Side-chain changes in a minibinder against FliJ

The target is the flagellar protein FliJ from Xanthomonadaceae. The site is mostly helical, with aromatic and aliphatic side chains among polar and charged ones.

Target sequence: MTRSERLDPLLRVVQQRQDDAARQLAERDRAQAEQEARLEALRQYAEEYSAAPAGDATIAPALLANRIAFRAKLDAAVAQQTRVVDSVRQQTEVERVRLMLASRDTKVLEKLAASYRAEEAKVVEQRSQRELDDIGARRARGAKAKQEDVDA

Starting minibinder, 63 residues: MSKLKRKWVTLQTAASVMATHETPPDDPEARERLYREYMRLQKKMFMEENGLTEEDVAEIAAL

Structure prediction before any mutation:
Amino acid sequence: MTRSERLDPLLRVVQQRQDDAARQLAERDRAQAEQEARLEALRQYAEEYSAAPAGDATIAPALLANRIAFRAKLDAAVAQQTRVVDSVRQQTEVERVRLMLASRDTKVLEKLAASYRAEEAKVVEQRSQRELDDIGARRARGAKAKQEDVDA
Amino acid sequence: MSKLKRKWVTLQTAASVMATHETPPDDPEARERLYREYMRLQKKMFMEENGLTEEDVAEIAAL
Repeated sequence: MTRSERLDPLLRVVQQRQDDAARQLAERDRAQAEQEARLEALRQYAEEYSAAPAGDATIAPALLANRIAFRAKLDAAVAQQTRVVDSVRQQTEVERVRLMLASRDTKVLEKLAASYRAEEAKVVEQRSQRELDDIGARRARGAKAKQEDVDA
Repeated sequence: MSKLKRKWVTLQTAASVMATHETPPDDPEARERLYREYMRLQKKMFMEENGLTEEDVAEIAAL
């Protein structure tokens, strides 16, 4: 078994780890985008809800009290969703670093395996060239020996 | 998408997020009940602010 063939099981392991990290990052990117969209929807609704129906129009006191209570709940939801988005952004960055490191590990082993294959191919090529040289020399001696028999 | 349709989708998303924040993650029936209560309130305000009838909202939701 060649040195390059001995690496094959390890290459499969690190390639699988890289593929797994890529899937995890893609999942985290999707989750982050979803949470960011939720935050944007909350912010947009909070802005629209703050606007009185005709700008600064006078509002009945009972209707105003209901709006103030609901607004407090909406502000709390915006604050909570902001914390959720910050958390998922950090989780995504952790997974991005993990993929970067897994990709580095794969590249290191791929370069080593390529180096071993190049060395092994050189050895095979050198042996093949020596064998061709040997065949040519034997044919030249055989032809010379045949010539000497005829002269005799 | 119309301006009213975008506002309707935004209010649905807001109700969903608020309901999710305020209920346990393992109780989907509580979340659905709270979502419907938030939608009831927000729909009423949406109709008042835009001069809409129940029929108008049903048409907007169907788009």

The binder's first helix supplies most of the starting contacts, while its Tyr38, Gln42 and Met45 contribute from the second. All structures and binding effects here are computed, and would need confirming by experiment.

Round 1 makes p.Ala14Lys and p.His21Tyr. Binder Ala14 rests on target Tyr45, while His21 meets target Ala77, Gln80 and Gln81, hydrogen-bonding to the last. The predicted outcome for binding is a steep decline. No reliable pose emerges, possibly because lysine cannot fit where alanine sits.

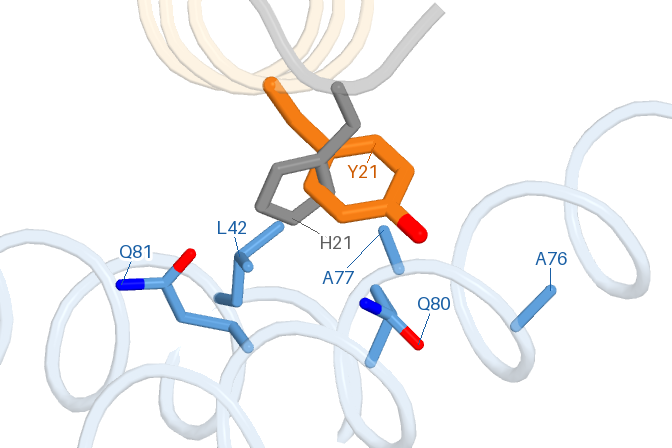
p.His21Tyr near target Ala77, Gln80 and Gln81, with the old side chain gray, the new orange and target residues blue. These views use one predicted model apiece and draw its polar contacts as dashes; a bond that most other predictions lack is treated as absent in the text.

Round 2 pairs p.Met18Tyr with p.His21Thr. Binder Met18 lies against target Phe70, Lys73 and Leu74. The variant's modelled grip is far looser than before. Its placement is uncertain, and a rigid ring may not follow the contour that flexible methionine does.

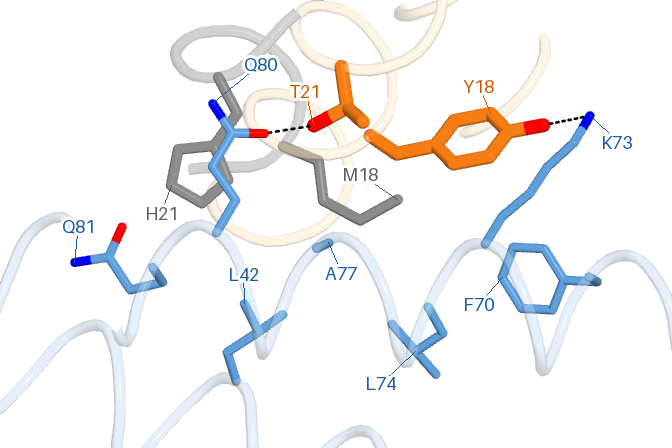
p.Met18Tyr and p.His21Thr beside target Phe70, Leu74 and Gln81.

Round 3 tries p.Lys7Asn and p.Tyr38Glu. Binder Lys7 touches target Glu48, and Tyr38 covers target Phe70 and Lys73. Following these mutations, the complex is predicted to be much less stable. There is no convincing pose, perhaps because a carboxylate makes poor cover for a phenyl ring.

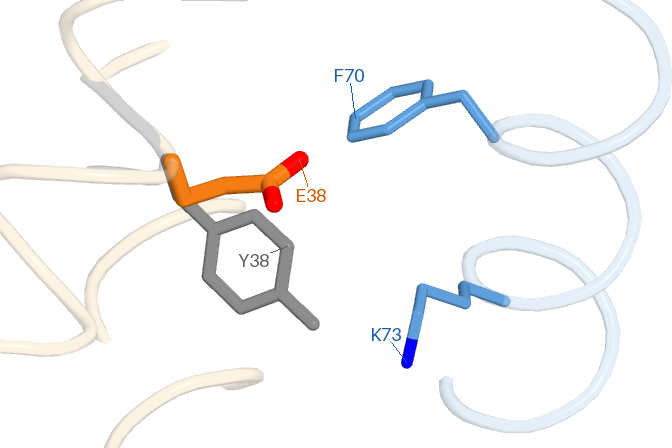
p.Tyr38Glu, overlaid on the earlier pose, with target Phe70 and Lys73.

Round 4 introduces p.Val17Glu and p.Gln42Ser. Binder Val17 contacts target Arg38 and Leu42, and Gln42 contacts target Tyr45 and Phe70. In the prediction, this variant seems to bind less strongly than the working design. Its pose is unresolved; charge beside leucine or reduced aromatic packing could be responsible.

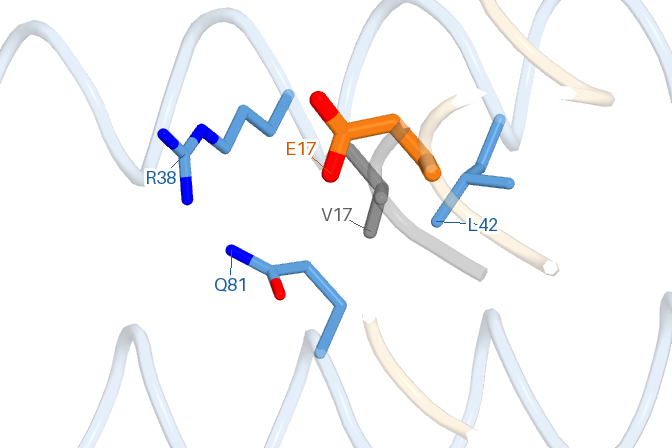
p.Val17Glu among target Arg38, Leu42 and Gln81.

Round 5 combines p.Met18Arg, p.Glu22Asp and p.Glu48Gln. Near Met18, binder Glu22 forms a salt bridge with target Lys73, while the binder's Glu48 grazes target Leu63. The substitutions sharply reduce predicted affinity. No dependable arrangement appears, plausibly because arginine brings charge to methionine's largely nonpolar seat.

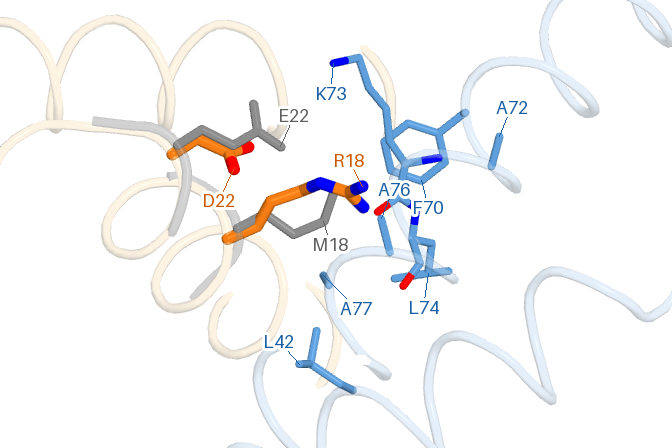
p.Met18Arg and p.Glu22Asp, overlaid on the earlier pose, with target Phe70, Lys73 and Leu74.

Round 6 makes p.Val17Thr, p.Leu41Ile and p.Asn50Tyr. Of these binder residues, only Val17 has steady partners, target Arg38 and Leu42. The binder's computed hold is stronger, and all three mutations enter the working design. Thr17 keeps that packing, reaches target Gln81 and hydrogen-bonds to Arg38. Binder Ile41 brushes target Phe70, Tyr50 has no lasting contact, and Thr10 leaves target Tyr45. A hydroxyl on a valine-sized side chain may help, though its effect is not isolated.

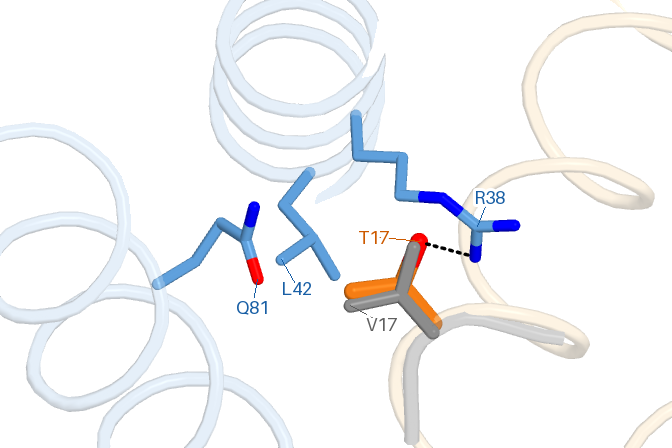
p.Val17Thr with target Arg38, Leu42 and Gln81.

Round 7 applies p.His21Leu and p.Tyr50Arg, replacing the histidine bonded to target Gln81 and the unengaged tyrosine. The predicted result is better binding, and both are kept. Leu21 lies on target Ala77 and Gln80, and Arg50, in the second helix, forms a salt bridge with target Glu48. Nonpolar packing, charge pairing or both apparently outweigh the lost hydrogen bond.

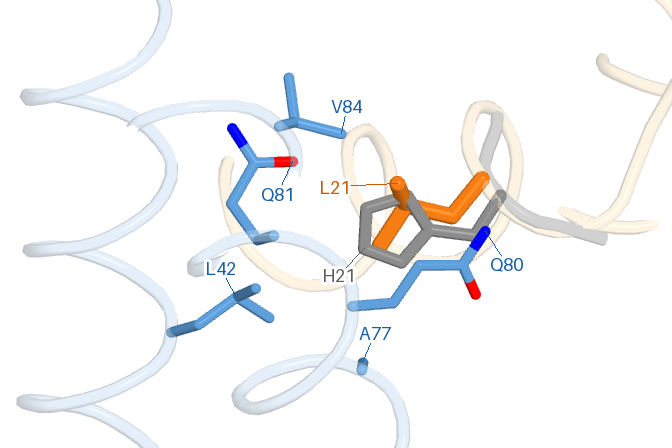
p.His21Leu facing target Ala77, Gln80 and Gln81.

Round 8 tests p.Met18Val and p.Glu49Val. Binder Met18 now also reaches target Leu42, and Glu49 touches Ala52 in a target loop. The expected grip is much looser. The binder cannot be placed reliably, and valine may be too short to stand in for methionine.

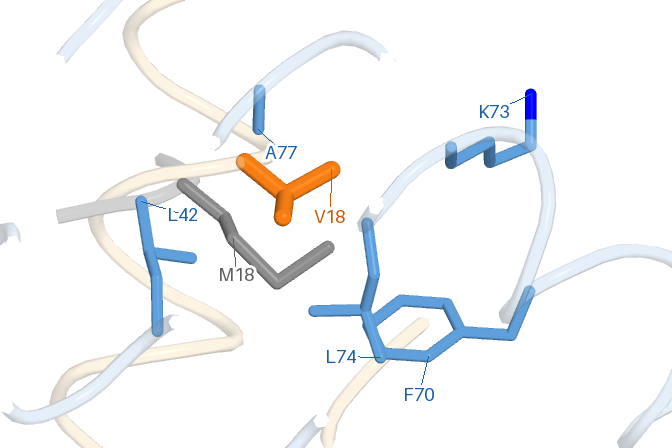
p.Met18Val among target Leu42, Phe70, Lys73 and Leu74.

Round 9 brings p.Thr10Tyr, p.Leu11Phe and p.Glu48Gln. The old residues meet target Ala41, Tyr45 and Arg67 respectively, the last through a salt bridge. After these changes, the modelled complex is less stable. Tyr10 adds target Gln44 and Phe11 adds target Glu48, but binder Gln48 loses the bridge, which may cost more than the rings gain.

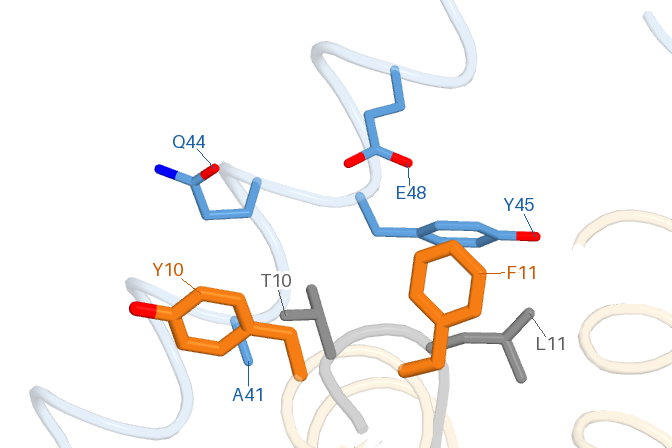
p.Thr10Tyr and p.Leu11Phe along target Ala41, Gln44, Tyr45 and Glu48.

Round 10 makes p.Gln42Met and p.Lys44Arg in the second helix. Binder Gln42 sits against target Tyr45 and Phe70, while Lys44 has no steady partner. This variant appears, by prediction, to bind more strongly, and becomes the working design. Met42 touches the same rings and Arg44 stays unengaged, while binder Met18 loses target Phe70 and Met45 loses target Arg67. Methionine probably suits aromatic neighbours better than an amide does, although neither mutation is tested alone.

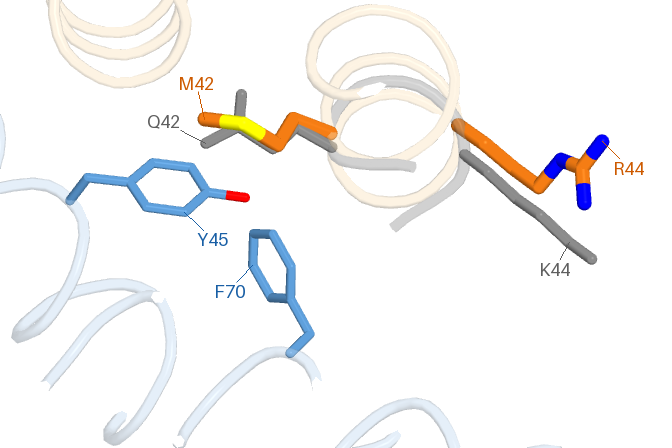
p.Gln42Met and p.Lys44Arg with target Tyr45 and Phe70.

Round 11 tries p.Ala14Arg and p.Thr17Phe. Binder Ala14 now nestles against target Leu42 and Tyr45, and Thr17 bonds to target Arg38. The pair greatly reduces computed affinity. No clear pose remains, suggesting that one or both positions lack room for bulk.

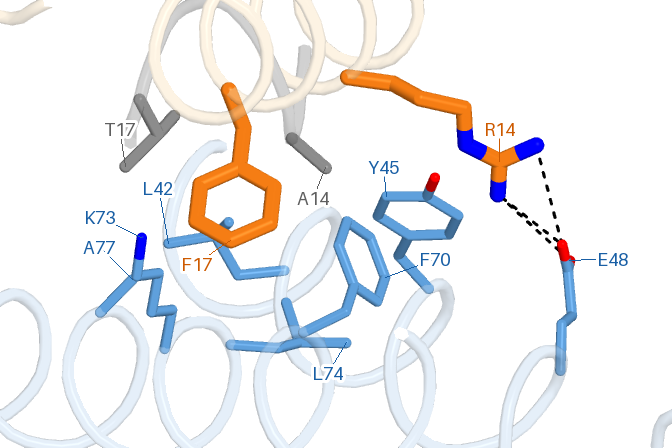
p.Ala14Arg and p.Thr17Phe with target Leu42, Tyr45 and Phe70.

Round 12 combines p.Thr17Val, p.Thr20Glu and p.Glu49Leu. Binder Thr17 bonds to target Arg38, which Thr20 skims, and Glu49 lightly touches target Ala52. The predicted hold is far weaker, with no trustworthy pose. Losing the Thr17 hydroxyl may contribute, but the starting design docks with valine there, so the other mutations probably matter too.

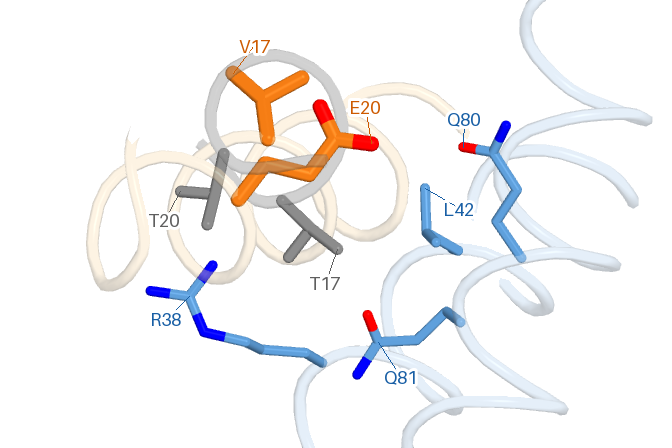
p.Thr17Val and p.Thr20Glu, overlaid on the earlier pose, near target Arg38 and Gln81.

Round 13 introduces p.Thr10Val, p.Glu49Lys and p.Leu63Glu. Binder Thr10 touches target Ala41 and hydrogen-bonds to Gln44, while the binder's terminal Leu63 has no steady partner. The computed outcome is essentially no change, so the working design stays. Val10 contacts target Ala41, Gln44 and Tyr45, and Lys49 pairs with target Glu48 and leans on Tyr49. The added contacts do not explain the flat result.

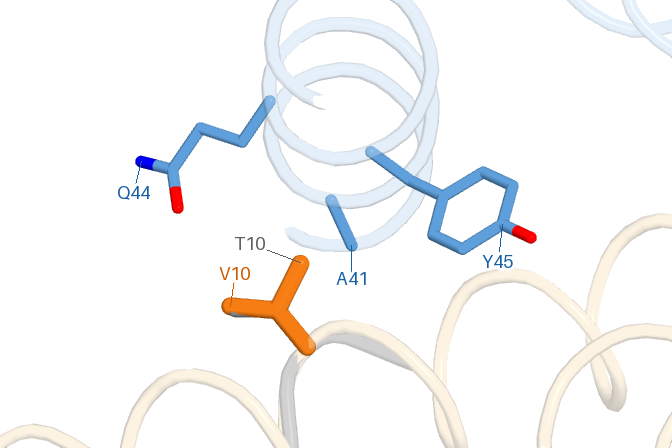
p.Thr10Val beside target Ala41, Gln44 and Tyr45.

Round 14 applies p.Lys7Arg and p.Met42Lys. Binder Lys7 has a salt bridge to target Glu48, and Met42 lies against target Tyr45 and Phe70. The modelled grip is far looser. Arg7 only grazes that glutamate, Lys42 still meets both rings, and target Phe70 trades binder Met45 for Met18. The lost bridge and a charge in the aromatic patch are both plausible costs.

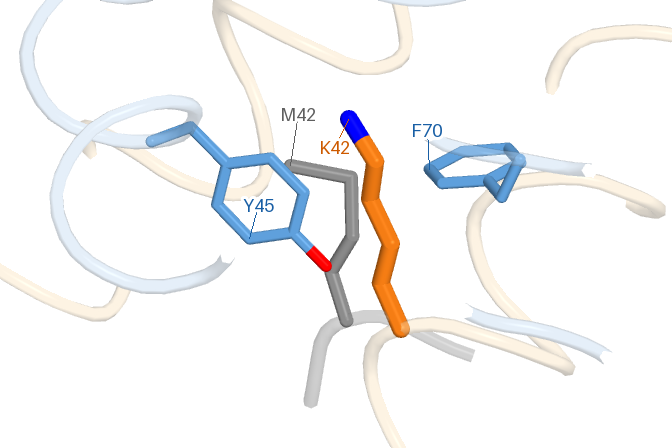
p.Met42Lys against target Tyr45 and Phe70.

Round 15 pairs p.Thr13Glu with the terminal p.Leu63Glu. Binder Thr13 rests on target Arg38 and Ala41. Following these mutations, the complex is predicted to be about equally stable, and neither is kept. Glu13 retains only Ala41, while binder Thr10 gains packing with target Gln44 and Tyr45, perhaps compensating.

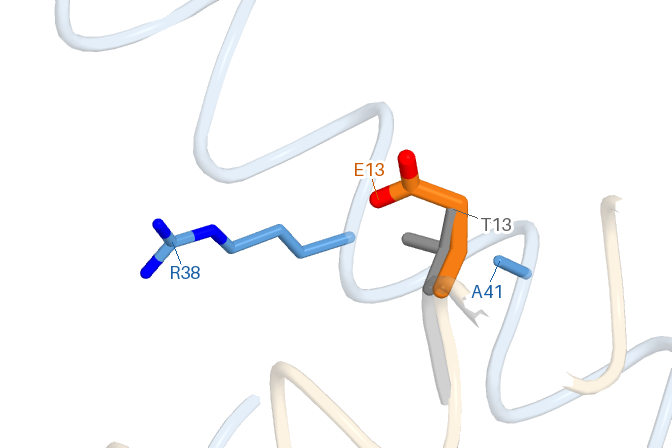
p.Thr13Glu near target Arg38 and Ala41.

Round 16 tests p.Lys7His, p.Thr17Tyr and p.Met45Leu. Binder Lys7 and Thr17 engage target Glu48 and Arg38, and Met45 covers target Tyr49 and Phe70. This variant is expected to bind much less strongly than the working design. Its position is uncertain, and crowding by a ring at 17 is a reasonable suspect.

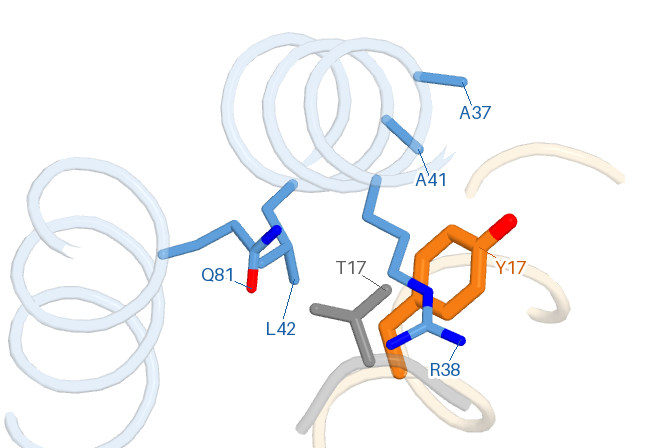
p.Thr17Tyr with target Arg38, Leu42 and Gln81.

Round 17 makes p.Leu11Phe, p.Leu21Phe and p.Met45Leu. Binder Leu11 touches target Tyr45, and Leu21 spans target Ala77, Gln80 and Gln81. The substitutions are roughly neutral for predicted affinity and are not carried forward. Phe21 keeps those partners, Phe11 adds target Glu48, and Leu45 gives up target Phe70 while meeting Tyr45, Glu48 and Tyr49. Binder Ala14 and Thr17 lose some packing, yet these hydrophobic swaps seem tolerated together.

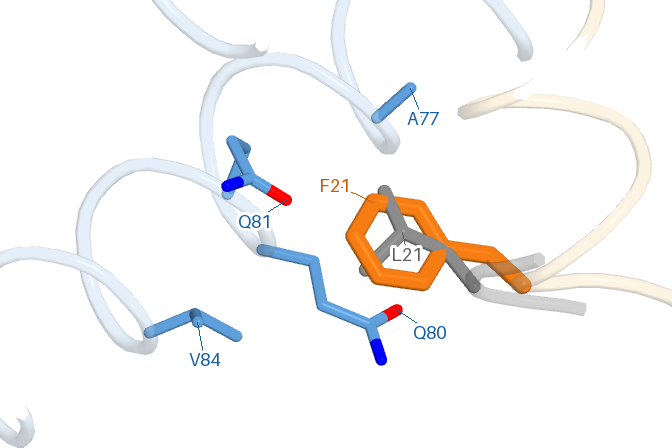
p.Leu21Phe facing target Ala77, Gln80, Gln81 and Val84.

Round 18 tries p.Ala14Tyr and p.Leu21Tyr, replacing the alanine against target Leu42 and Tyr45 and the leucine over target Ala77. The binder's computed hold is far weaker. No credible pose forms, as with each enlargement of Ala14, although a hydroxyl at 21 could also hurt.

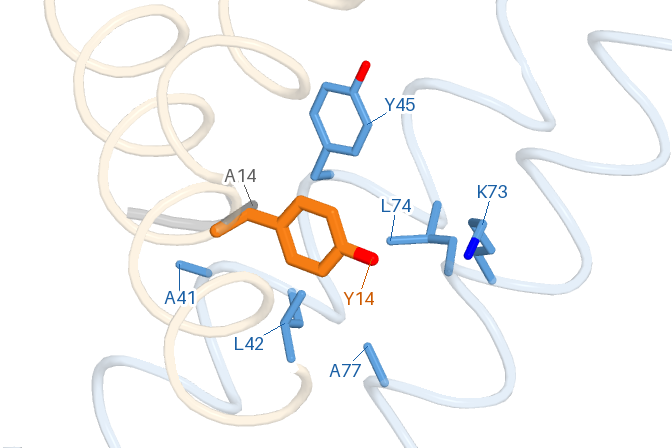
p.Ala14Tyr, overlaid on the earlier pose, with target Leu42, Tyr45 and Leu74.

Round 19 combines p.Thr20Asp, p.Leu21Glu and p.Met42Leu. Binder Thr20 skims target Arg38, Leu21 covers target Ala77, and Met42 meets target Tyr45 and Phe70. The prediction is a large decline in binding. The binder shifts, none of the new residues keeps steady contact, and its Ala14 and Met45 lose packing too. Charge at 21 may be disrupting a largely nonpolar contact.

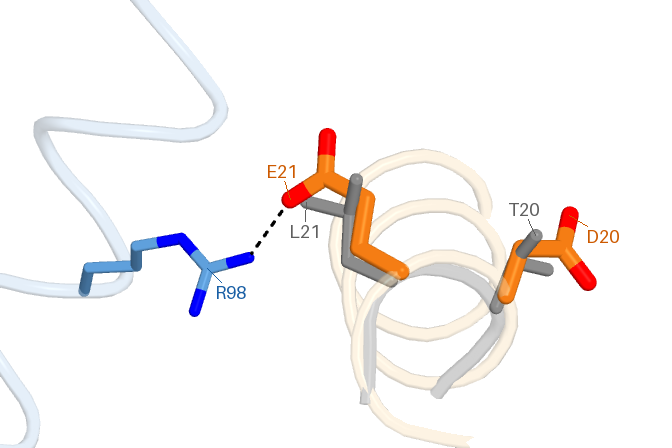
p.Leu21Glu and p.Thr20Asp with target Arg98, the old binder overlaid on the new pose.

The best design is the one from round 10, predicted to bind far better than the start, with a confidently modelled interface. It carries p.Val17Thr, p.His21Leu, p.Leu41Ile, p.Gln42Met, p.Lys44Arg and p.Asn50Arg.

Final sequence: MSKLKRKWVTLQTAASTMATLETPPDDPEARERLYREYMRIMKRMFMEERGLTEEDVAEIAAL

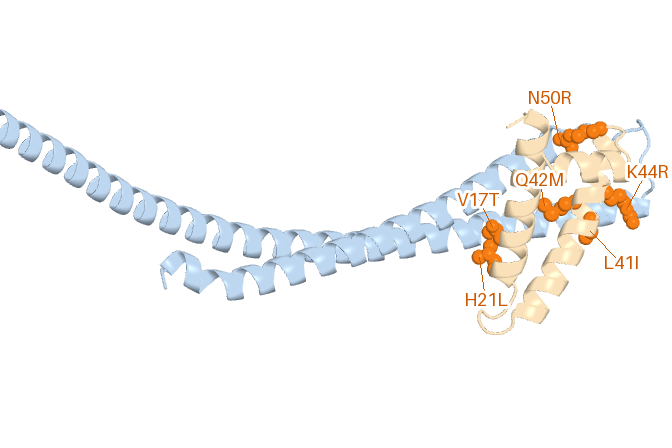
The final complex, with the target pale blue, the binder pale orange and side chains that differ from the start as orange spheres.

Because mutations always come in groups, the preferences at each position are inferences. Along the binder's first helix, the predictions favor tiny Ala14 against target Leu42 and Tyr45, compact Thr17 hydrogen-bonding to target Arg38, flexible Met18 against target Leu42, Lys73 and Leu74, and a hydrophobe such as leucine or phenylalanine at 21 over target Ala77. From the second helix, they favor Tyr38, Met42 and Met45 covering the target's aromatic Tyr45, Tyr49 and Phe70. Around this core, binder Lys7 and Glu22 pair with target Glu48 and Lys73, and binder Thr10 and Ser16 hydrogen-bond to target Gln44 and Arg38.

Binder positions 11, 13 and 63 appear more forgiving. The predictions argue against bulk at 14 or 17, replacing Met18, and charge at 21, 38 or 42, and they do not reward extra contacts for their own sake.